# Tuning a minibinder against a bacterial outer membrane protein

The target was a bacterial protein containing an outer membrane beta-barrel domain. Its binding site spanned several strands and loops, where aromatic and aliphatic side chains lay among charged ones, notably arginines and lysines.

Target sequence: MLLLILSSTAYLTGMGGAISPMERPENIFINPASISKRIVHITFYRPFNIEDFYKGDLYSSFILKGVNLGFGLNATRVNRGYTRVISAIGIKYGIFGVSLSQKYESAPASKSFILNYDWNAGIRFSLRGFAFALSRERLGFGFITSGGSLSFETTPDFKKFYAGVEFIVNRVISGSAGWMNGRPAIGLYLHNPRFDIEMGFLTNSDLGETTIVSVGWRL

The starting binder, a helical design of 92 residues: KGKLAKEYLEYLDEGGDVFEAVALLPAYFFKLMKKVKDDPEKKKEVIKEHRENLEYFLENLPPEERKELFENFPDIKNPDKYIKELVEEFNE

Modelled complex:
Amino acid sequence: MLLLILSSTAYLTGMGGAISPMERPENIFINPASISKRIVHITFYRPFNIEDFYKGDLYSSFILKGVNLGFGLNATRVNRGYTRVISAIGIKYGIFGVSLSQKYESAPASKSFILNYDWNAGIRFSLRGFAFALSRERLGFGFITSGGSLSFETTPDFKKFYAGVEFIVNRVISGSAGWMNGRPAIGLYLHNPRFDIEMGFLTNSDLGETTIVSVGWRL
Amino acid sequence: KGKLAKEYLEYLDEGGDVFEAVALLPAYFFKLMKKVKDDPEKKKEVIKEHRENLEYFLENLPPEERKELFENFPDIKNPDKYIKELVEEFNE
């Protein structure tokens, strides 16, 4: 269940980590071919309600001359010594996507910092509600309708499995249930034409409960 | 019995960052210590349990991850000293 500590939104959590078949802004870190078209999206939470432990992210995307451009930023702060910032830029054209990312880490107890670079590439295509997504790290299949969605993901070695289902209750409310490689999660989402409010809920018998809140603005 | 350490190892197996997992250790430790700050016997038990979790974690960490951790965070090689410093930081 600690996947949430890496990079997470309320929707990612509520769908059990299985979102690469969908067009979502957080896919900049999972499969750049699956980024959304025009959005600004922000998340903030305290993992396991631990004092002085904070996580947040910011995503944005837009279209320029038929090319979808994406940006992502994820930050983790433990006030007594740890800071991590992961940033990414990416492009999607047609079914293809590529991204570059940078990870900065600072741990004052070690008196050093670490800077790492990475890349990702992927494909996503859909037909009649079915979606297929493939990146360096994930294989995904989804079925997306006006009444809801169903998504499955696995790692290329087929050792980890993720699944999520979203049910649309009405024009304003939807909910989800997810299975994140052995751990259940749920989500609650409020919609209007301009923005979404997203809530994700996660429990851990040892570490406690986590509530994740995200807000997305469609541009 | 290494229950918390198993959560951190599962985190790493899911693609988690070893430095983030290690940074979670002091944050969770302080949470537990605050709950028992008025009971010296429970404080000793929290410290003992945390040491056991750290040792279990380090023993079961994949070799490549352990090498990277020790190169960049060498103080954790000595759990007794590391935890002693955490207790001192908590009391500040």

All structures and binding effects here were computed, and none of these binders was made or measured in a lab. A script chose the mutations, applying each set to the running best, the most favorable design up to that point.

## Gly15→Thr and Glu20→Gln

The first variant changed Gly15 in the binder's first helix and Glu20 in its second. Neither had dependable contacts, because the model could not place the starting design with confidence.

Predicted affinity rose, and the variant became the running best. Thr15 rested against target Leu4, while Gln20 hydrogen-bonded to target Thr76 and Arg84 and lay against Tyr82. Either mutation, or both, may have helped settle the binder.

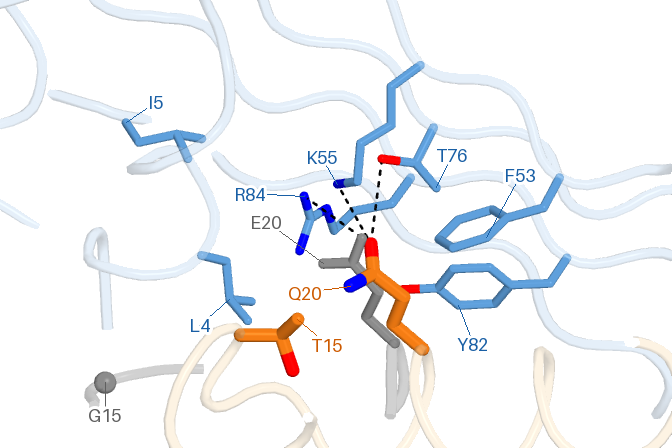
Glu20→Gln and Gly15→Thr, with old side chains in gray, new ones in orange, and target residues including Leu4, Thr76, Tyr82 and Arg84 in blue. Dashes in these pictures mark polar contacts in a single prediction; the text follows the consensus of the predictions, so the two can differ.

## Pro26→Glu

Pro26, in the binder's second helix, leaned on target Arg80. With glutamate there, predicted affinity rose sharply, and the mutation was carried forward.

Glu26 kept the packing and added a salt bridge to Arg80, while binder Leu24 gained contact with target Phe48. Charge pairing probably helped, and removing proline, which cannot donate a backbone hydrogen bond, may also have suited the helix.

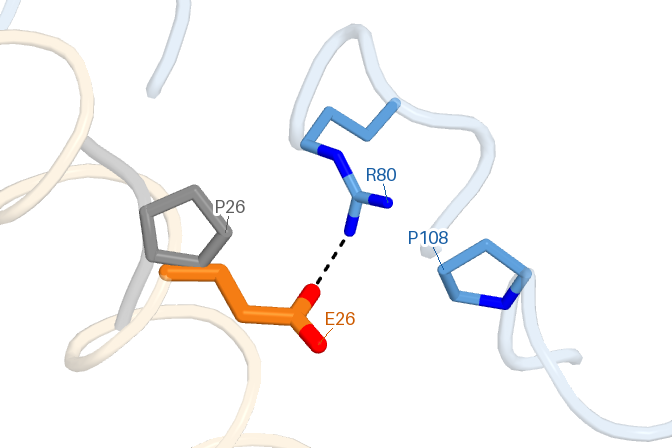
Pro26→Glu beside target Arg80 and Pro108.

## Glu7→Tyr and Gly16→Phe

In the binder's first helix, Glu7 hydrogen-bonded to target Asn204 and touched Leu207 and the like-charged Asp206. Gly16, in a binder loop, had no lasting contact.

The pair was computed to be strongly unfavorable and was dropped. Both new rings reached target Phe48, but the binder shifted, losing hydrogen bonds to target Asn204, Lys160 and Lys55. The added bulk may have displaced these polar contacts.

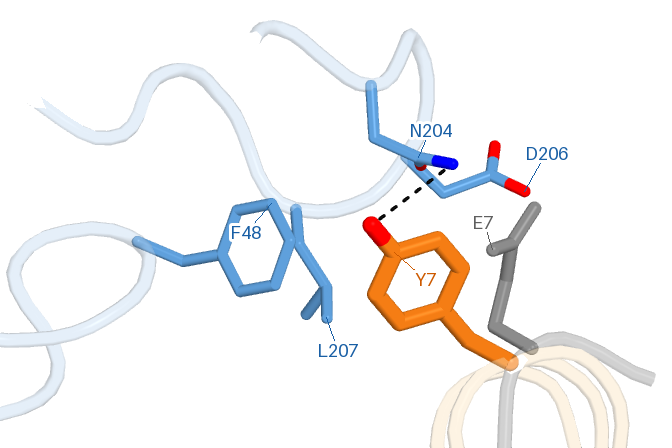
Glu7→Tyr with target Phe48, Asn204, Asp206 and Leu207.

## Tyr11→Leu and Tyr28→Met

Binder Tyr11, in the first helix, packed against target Phe48 and hydrogen-bonded to Lys55. Binder Tyr28, in the second, touched target Ile50 and Leu207 and hydrogen-bonded to the Asp206 backbone.

By the model, this variant was far less likely to bind, so both tyrosines stayed. The replacements still reached target Phe48 and Leu207, but both hydrogen bonds and the Ile50 contact disappeared as the binder moved. At least one tyrosine seemed to matter.

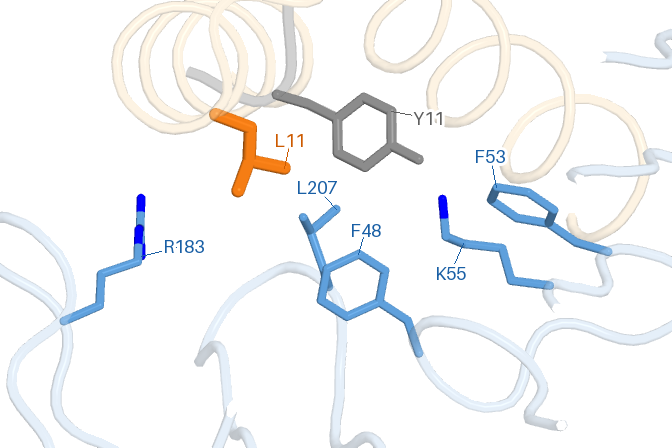
Tyr11→Leu near target Phe48, Phe53 and Lys55.

## Tyr28→Phe

This mutation removed only the hydroxyl through which binder Tyr28 bonded to the backbone of target Asp206. Predicted affinity was about the same, and the running best stood.

Phe28 retained target Leu207 but lost Ile50 in a shifted pose. The hydroxyl therefore looked dispensable, suggesting that the previous loss came from removing this ring, changing binder Tyr11, or both.

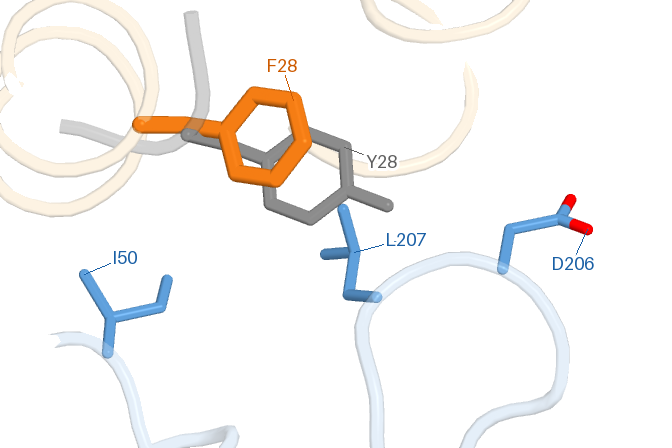
Tyr28→Phe with target Ile50, Asp206 and Leu207.

## Leu24→Ile

From the binder's second helix, Leu24 contacted the target's Phe48 and Phe53. Swapping it for its isomer was expected to reduce affinity greatly, and leucine was retained.

Ile24 reached only Phe53, and binder Gln20 lost its hydrogen bond to target Lys55. Isoleucine branches closer to the backbone, which probably left it the wrong shape to span both rings.

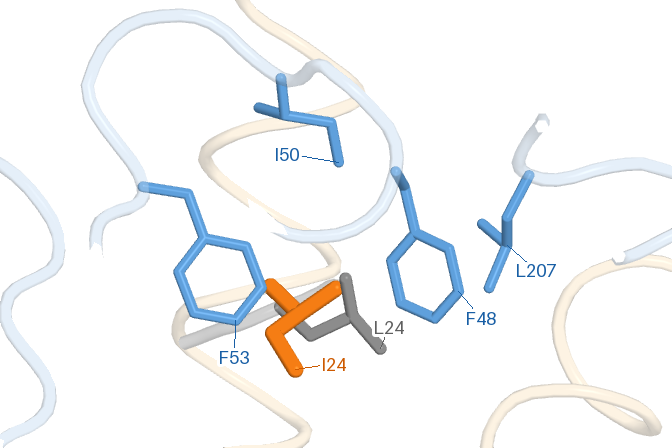
Leu24→Ile among target Phe48, Ile50, Phe53 and Leu207.

## Ala23→Val and Glu89→Asp

Ala23, in the binder's second helix, nestled against target Val78 and Tyr82. Glu89, in its fifth helix, formed a salt bridge with target Arg80.

Predicted affinity fell steeply, and neither mutation was kept. No reliable binding pose emerged. Valine may have crowded a tight spot, or the shorter aspartate may have fallen short of the arginine, but the effects could not be separated.

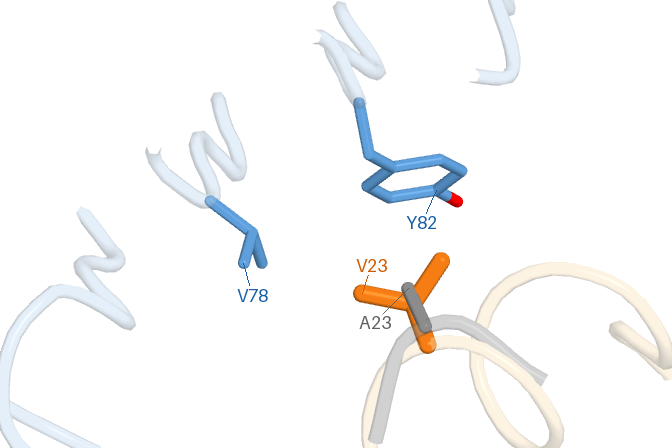
Ala23→Val beside target Val78 and Tyr82.

## Gly2→Pro and Gln20→Glu

Gly2, near the binder's N-terminus, had no consistent partner. Binder Gln20 now hydrogen-bonded to target Lys55 and Tyr82 and touched Thr76.

Together the mutations were computed to be roughly neutral, leaving the running best unchanged. Pro2 also found no partner, while Glu20 formed salt bridges with target Lys55 and Arg84. Since restoring glutamate seemed to cost little, Thr15 may have driven the first variant's gain, though it was never tried alone.

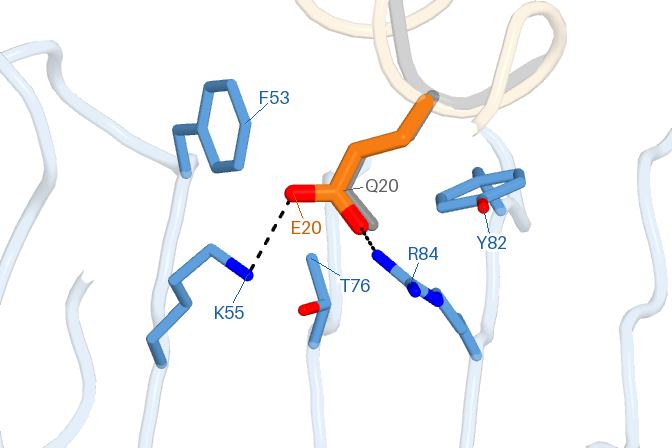
Gln20→Glu with target Lys55, Thr76, Tyr82 and Arg84.

## Ala27→Lys

Ala27, in the binder's second helix, only grazed target Ile50, Phe53 and Val78. Lysine made the design much less likely to bind, by the model, and was rejected.

The variant could not be placed with any certainty. A long, charged side chain probably fitted poorly into this close, hydrophobic space.

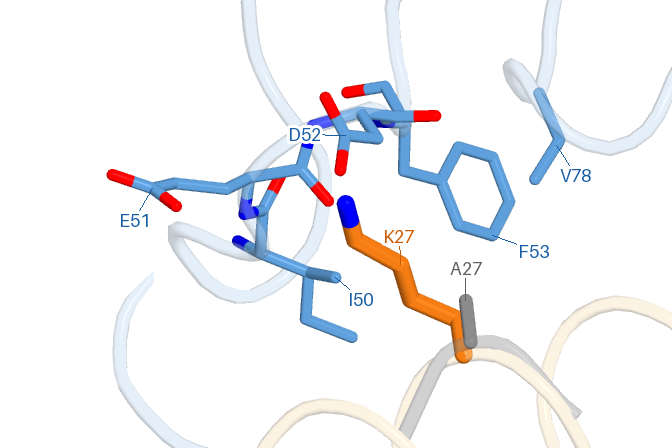
Ala27→Lys laid onto the earlier design's pose, near target Ile50, Phe53 and Val78.

## Glu14→Leu

Glu14, in the binder's first helix, touched target Leu6 and formed a salt bridge with Arg183. Predicted affinity hardly moved with leucine, so glutamate stayed.

Leu14 gave up the salt bridge and packed against target Leu6 and Met180. The added hydrophobic contact may have offset the lost charge pair.

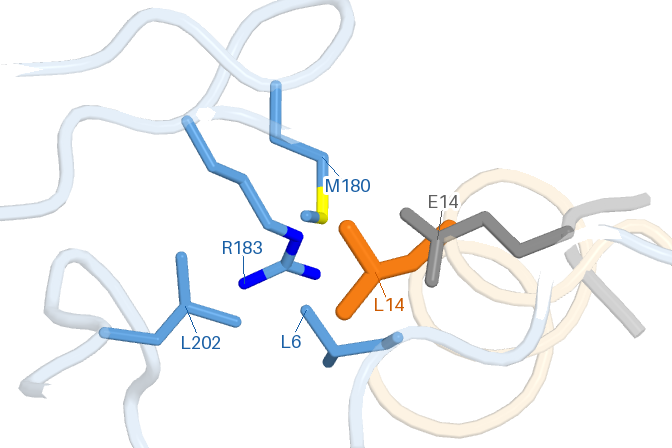
Glu14→Leu with target Leu6, Met180 and Arg183.

## Glu89→Tyr

Binder Glu89 lay along target Arg80 and paired with its charge. Tyrosine was expected to enhance affinity, and this variant became the running best.

Tyr89 packed against Arg80 and hydrogen-bonded to its backbone. Binder Phe19, Glu26 and Phe30 also gained contacts with target Ala107, Pro108 and Asn79, respectively. With Glu26 already supplying a countercharge, a ring may have served the arginine better than a second acid.

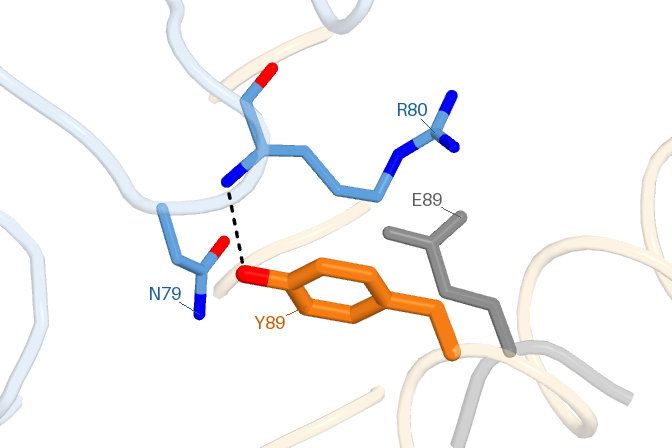
Glu89→Tyr beside target Asn79 and Arg80.

## Phe73→Ile and Tyr89→Ala

Phe73, in a binder loop, rested on target Ala107 and Pro108, while binder Tyr89 held target Arg80. Shrinking both was computed to be unfavorable, and the variant was set aside.

Ile73 kept only Ala107, Ala89 scarcely reached Arg80, and the repositioned binder lost its Asp13 links to target Lys160. Reduced packing at either site could explain the decline.

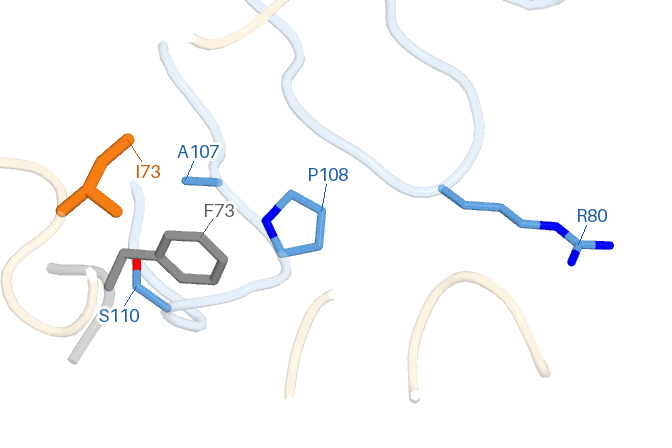
Phe73→Ile near target Ala107, Pro108 and Ser110.

## Asp17→Asn and Tyr89→Gln

Asp17, in the loop after the binder's first helix, formed a salt bridge with target Arg84 but sat near the negatively charged Glu105. Binder Tyr89 still lay against target Arg80.

Predicted affinity fell a long way, and the running best held. Asn17 traded the salt bridge for a hydrogen bond to Glu105, and Gln89 hydrogen-bonded to Arg80 without packing against it. Binder Glu26 lost its packing there too, so a looser hold on Arg80 may have contributed.

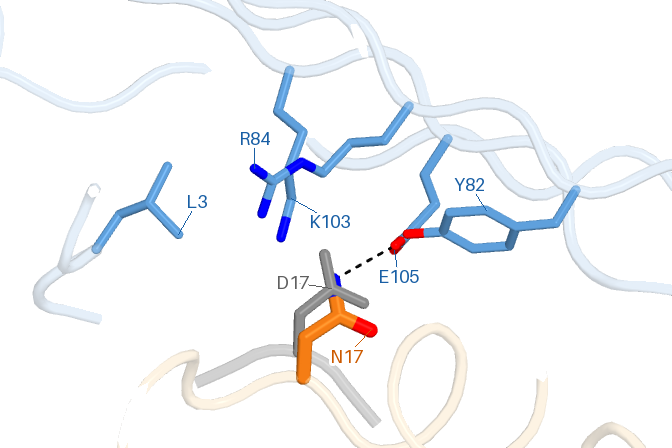
Asp17→Asn with target Arg84, Lys103 and Glu105.

## Asp17→Ser and Phe73→Leu

This variant again changed binder Asp17, between target Arg84 and Glu105, along with binder Phe73, which lay on target Ala107 and Pro108. By the model it was more likely to bind, and both mutations were carried forward.

Ser17 hydrogen-bonded to Glu105, binder Thr15 gained a backbone hydrogen bond with Arg84, and Leu73 merely brushed Pro108. Relief of charge repulsion may have helped, although asparagine had offered that too. Serine's smaller size or the different accompanying mutation could account for the contrast.

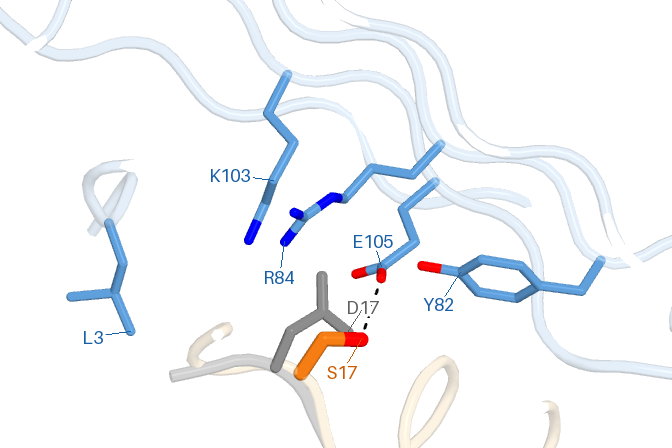
Asp17→Ser with target Tyr82, Arg84 and Glu105.

## Ser17→Lys

Binder Ser17 hydrogen-bonded to target Glu105. Replacing it with lysine was computed to be highly unfavorable, and serine remained.

The model found no trustworthy pose. Although lysine could in principle pair with Glu105, its length and the nearby positive charges of target Arg84 and Lys103 probably worked against it.

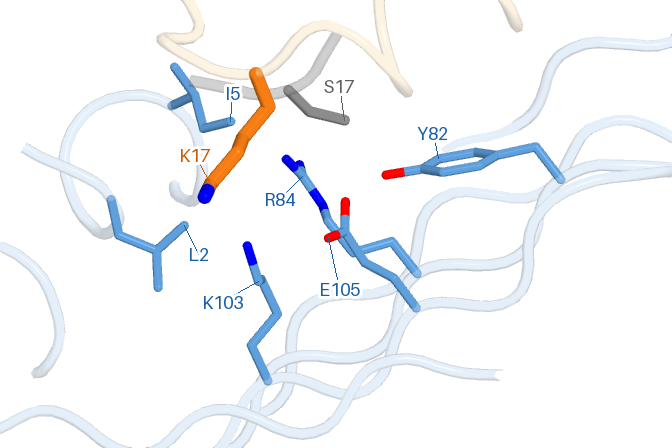
Ser17→Lys among target Arg84, Lys103 and Glu105.

## The resulting design

The overall best carried Gly15→Thr, Asp17→Ser, Glu20→Gln, Pro26→Glu, Phe73→Leu and Glu89→Tyr. It had a confidently modelled interface and was predicted to be far more likely to bind than the starting design.

Final sequence: KGKLAKEYLEYLDETGSVFQAVALLEAYFFKLMKKVKDDPEKKKEVIKEHRENLEYFLENLPPEERKELFENLPDIKNPDKYIKELVEYFNE

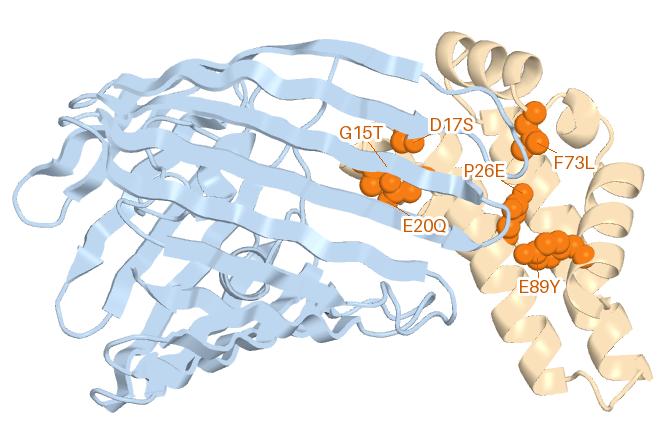
The final complex, with the target in pale blue, the binder in pale orange, and side chains that differ from the start as orange spheres.

## What this target wants from a binder

The predictions favored a closely fitted second helix. Binder position 24 preferred leucine, spanning target Phe48 and Phe53, while alanine suited positions 23 and 27 near target Val78. Position 28 accepted tyrosine or phenylalanine against target Leu207, and position 20 appeared to accept glutamine or glutamate near target Lys55. In the first helix, Tyr11 on target Phe48 and Glu7 by target Asn204 looked worth keeping, though neither was changed alone.

Target Arg80 was best served by glutamate at binder position 26 and tyrosine at 89, each supported by a single mutation. At position 17, the predictions leaned toward a small, neutral hydrogen-bonding partner for target Glu105, with the caveat that serine arrived together with Leu73.

The clearest things to avoid were lysine at binder positions 17 or 27 and isoleucine at 24. Paired mutations also argued against adding rings at both 7 and 16, and against giving up the ring at 89.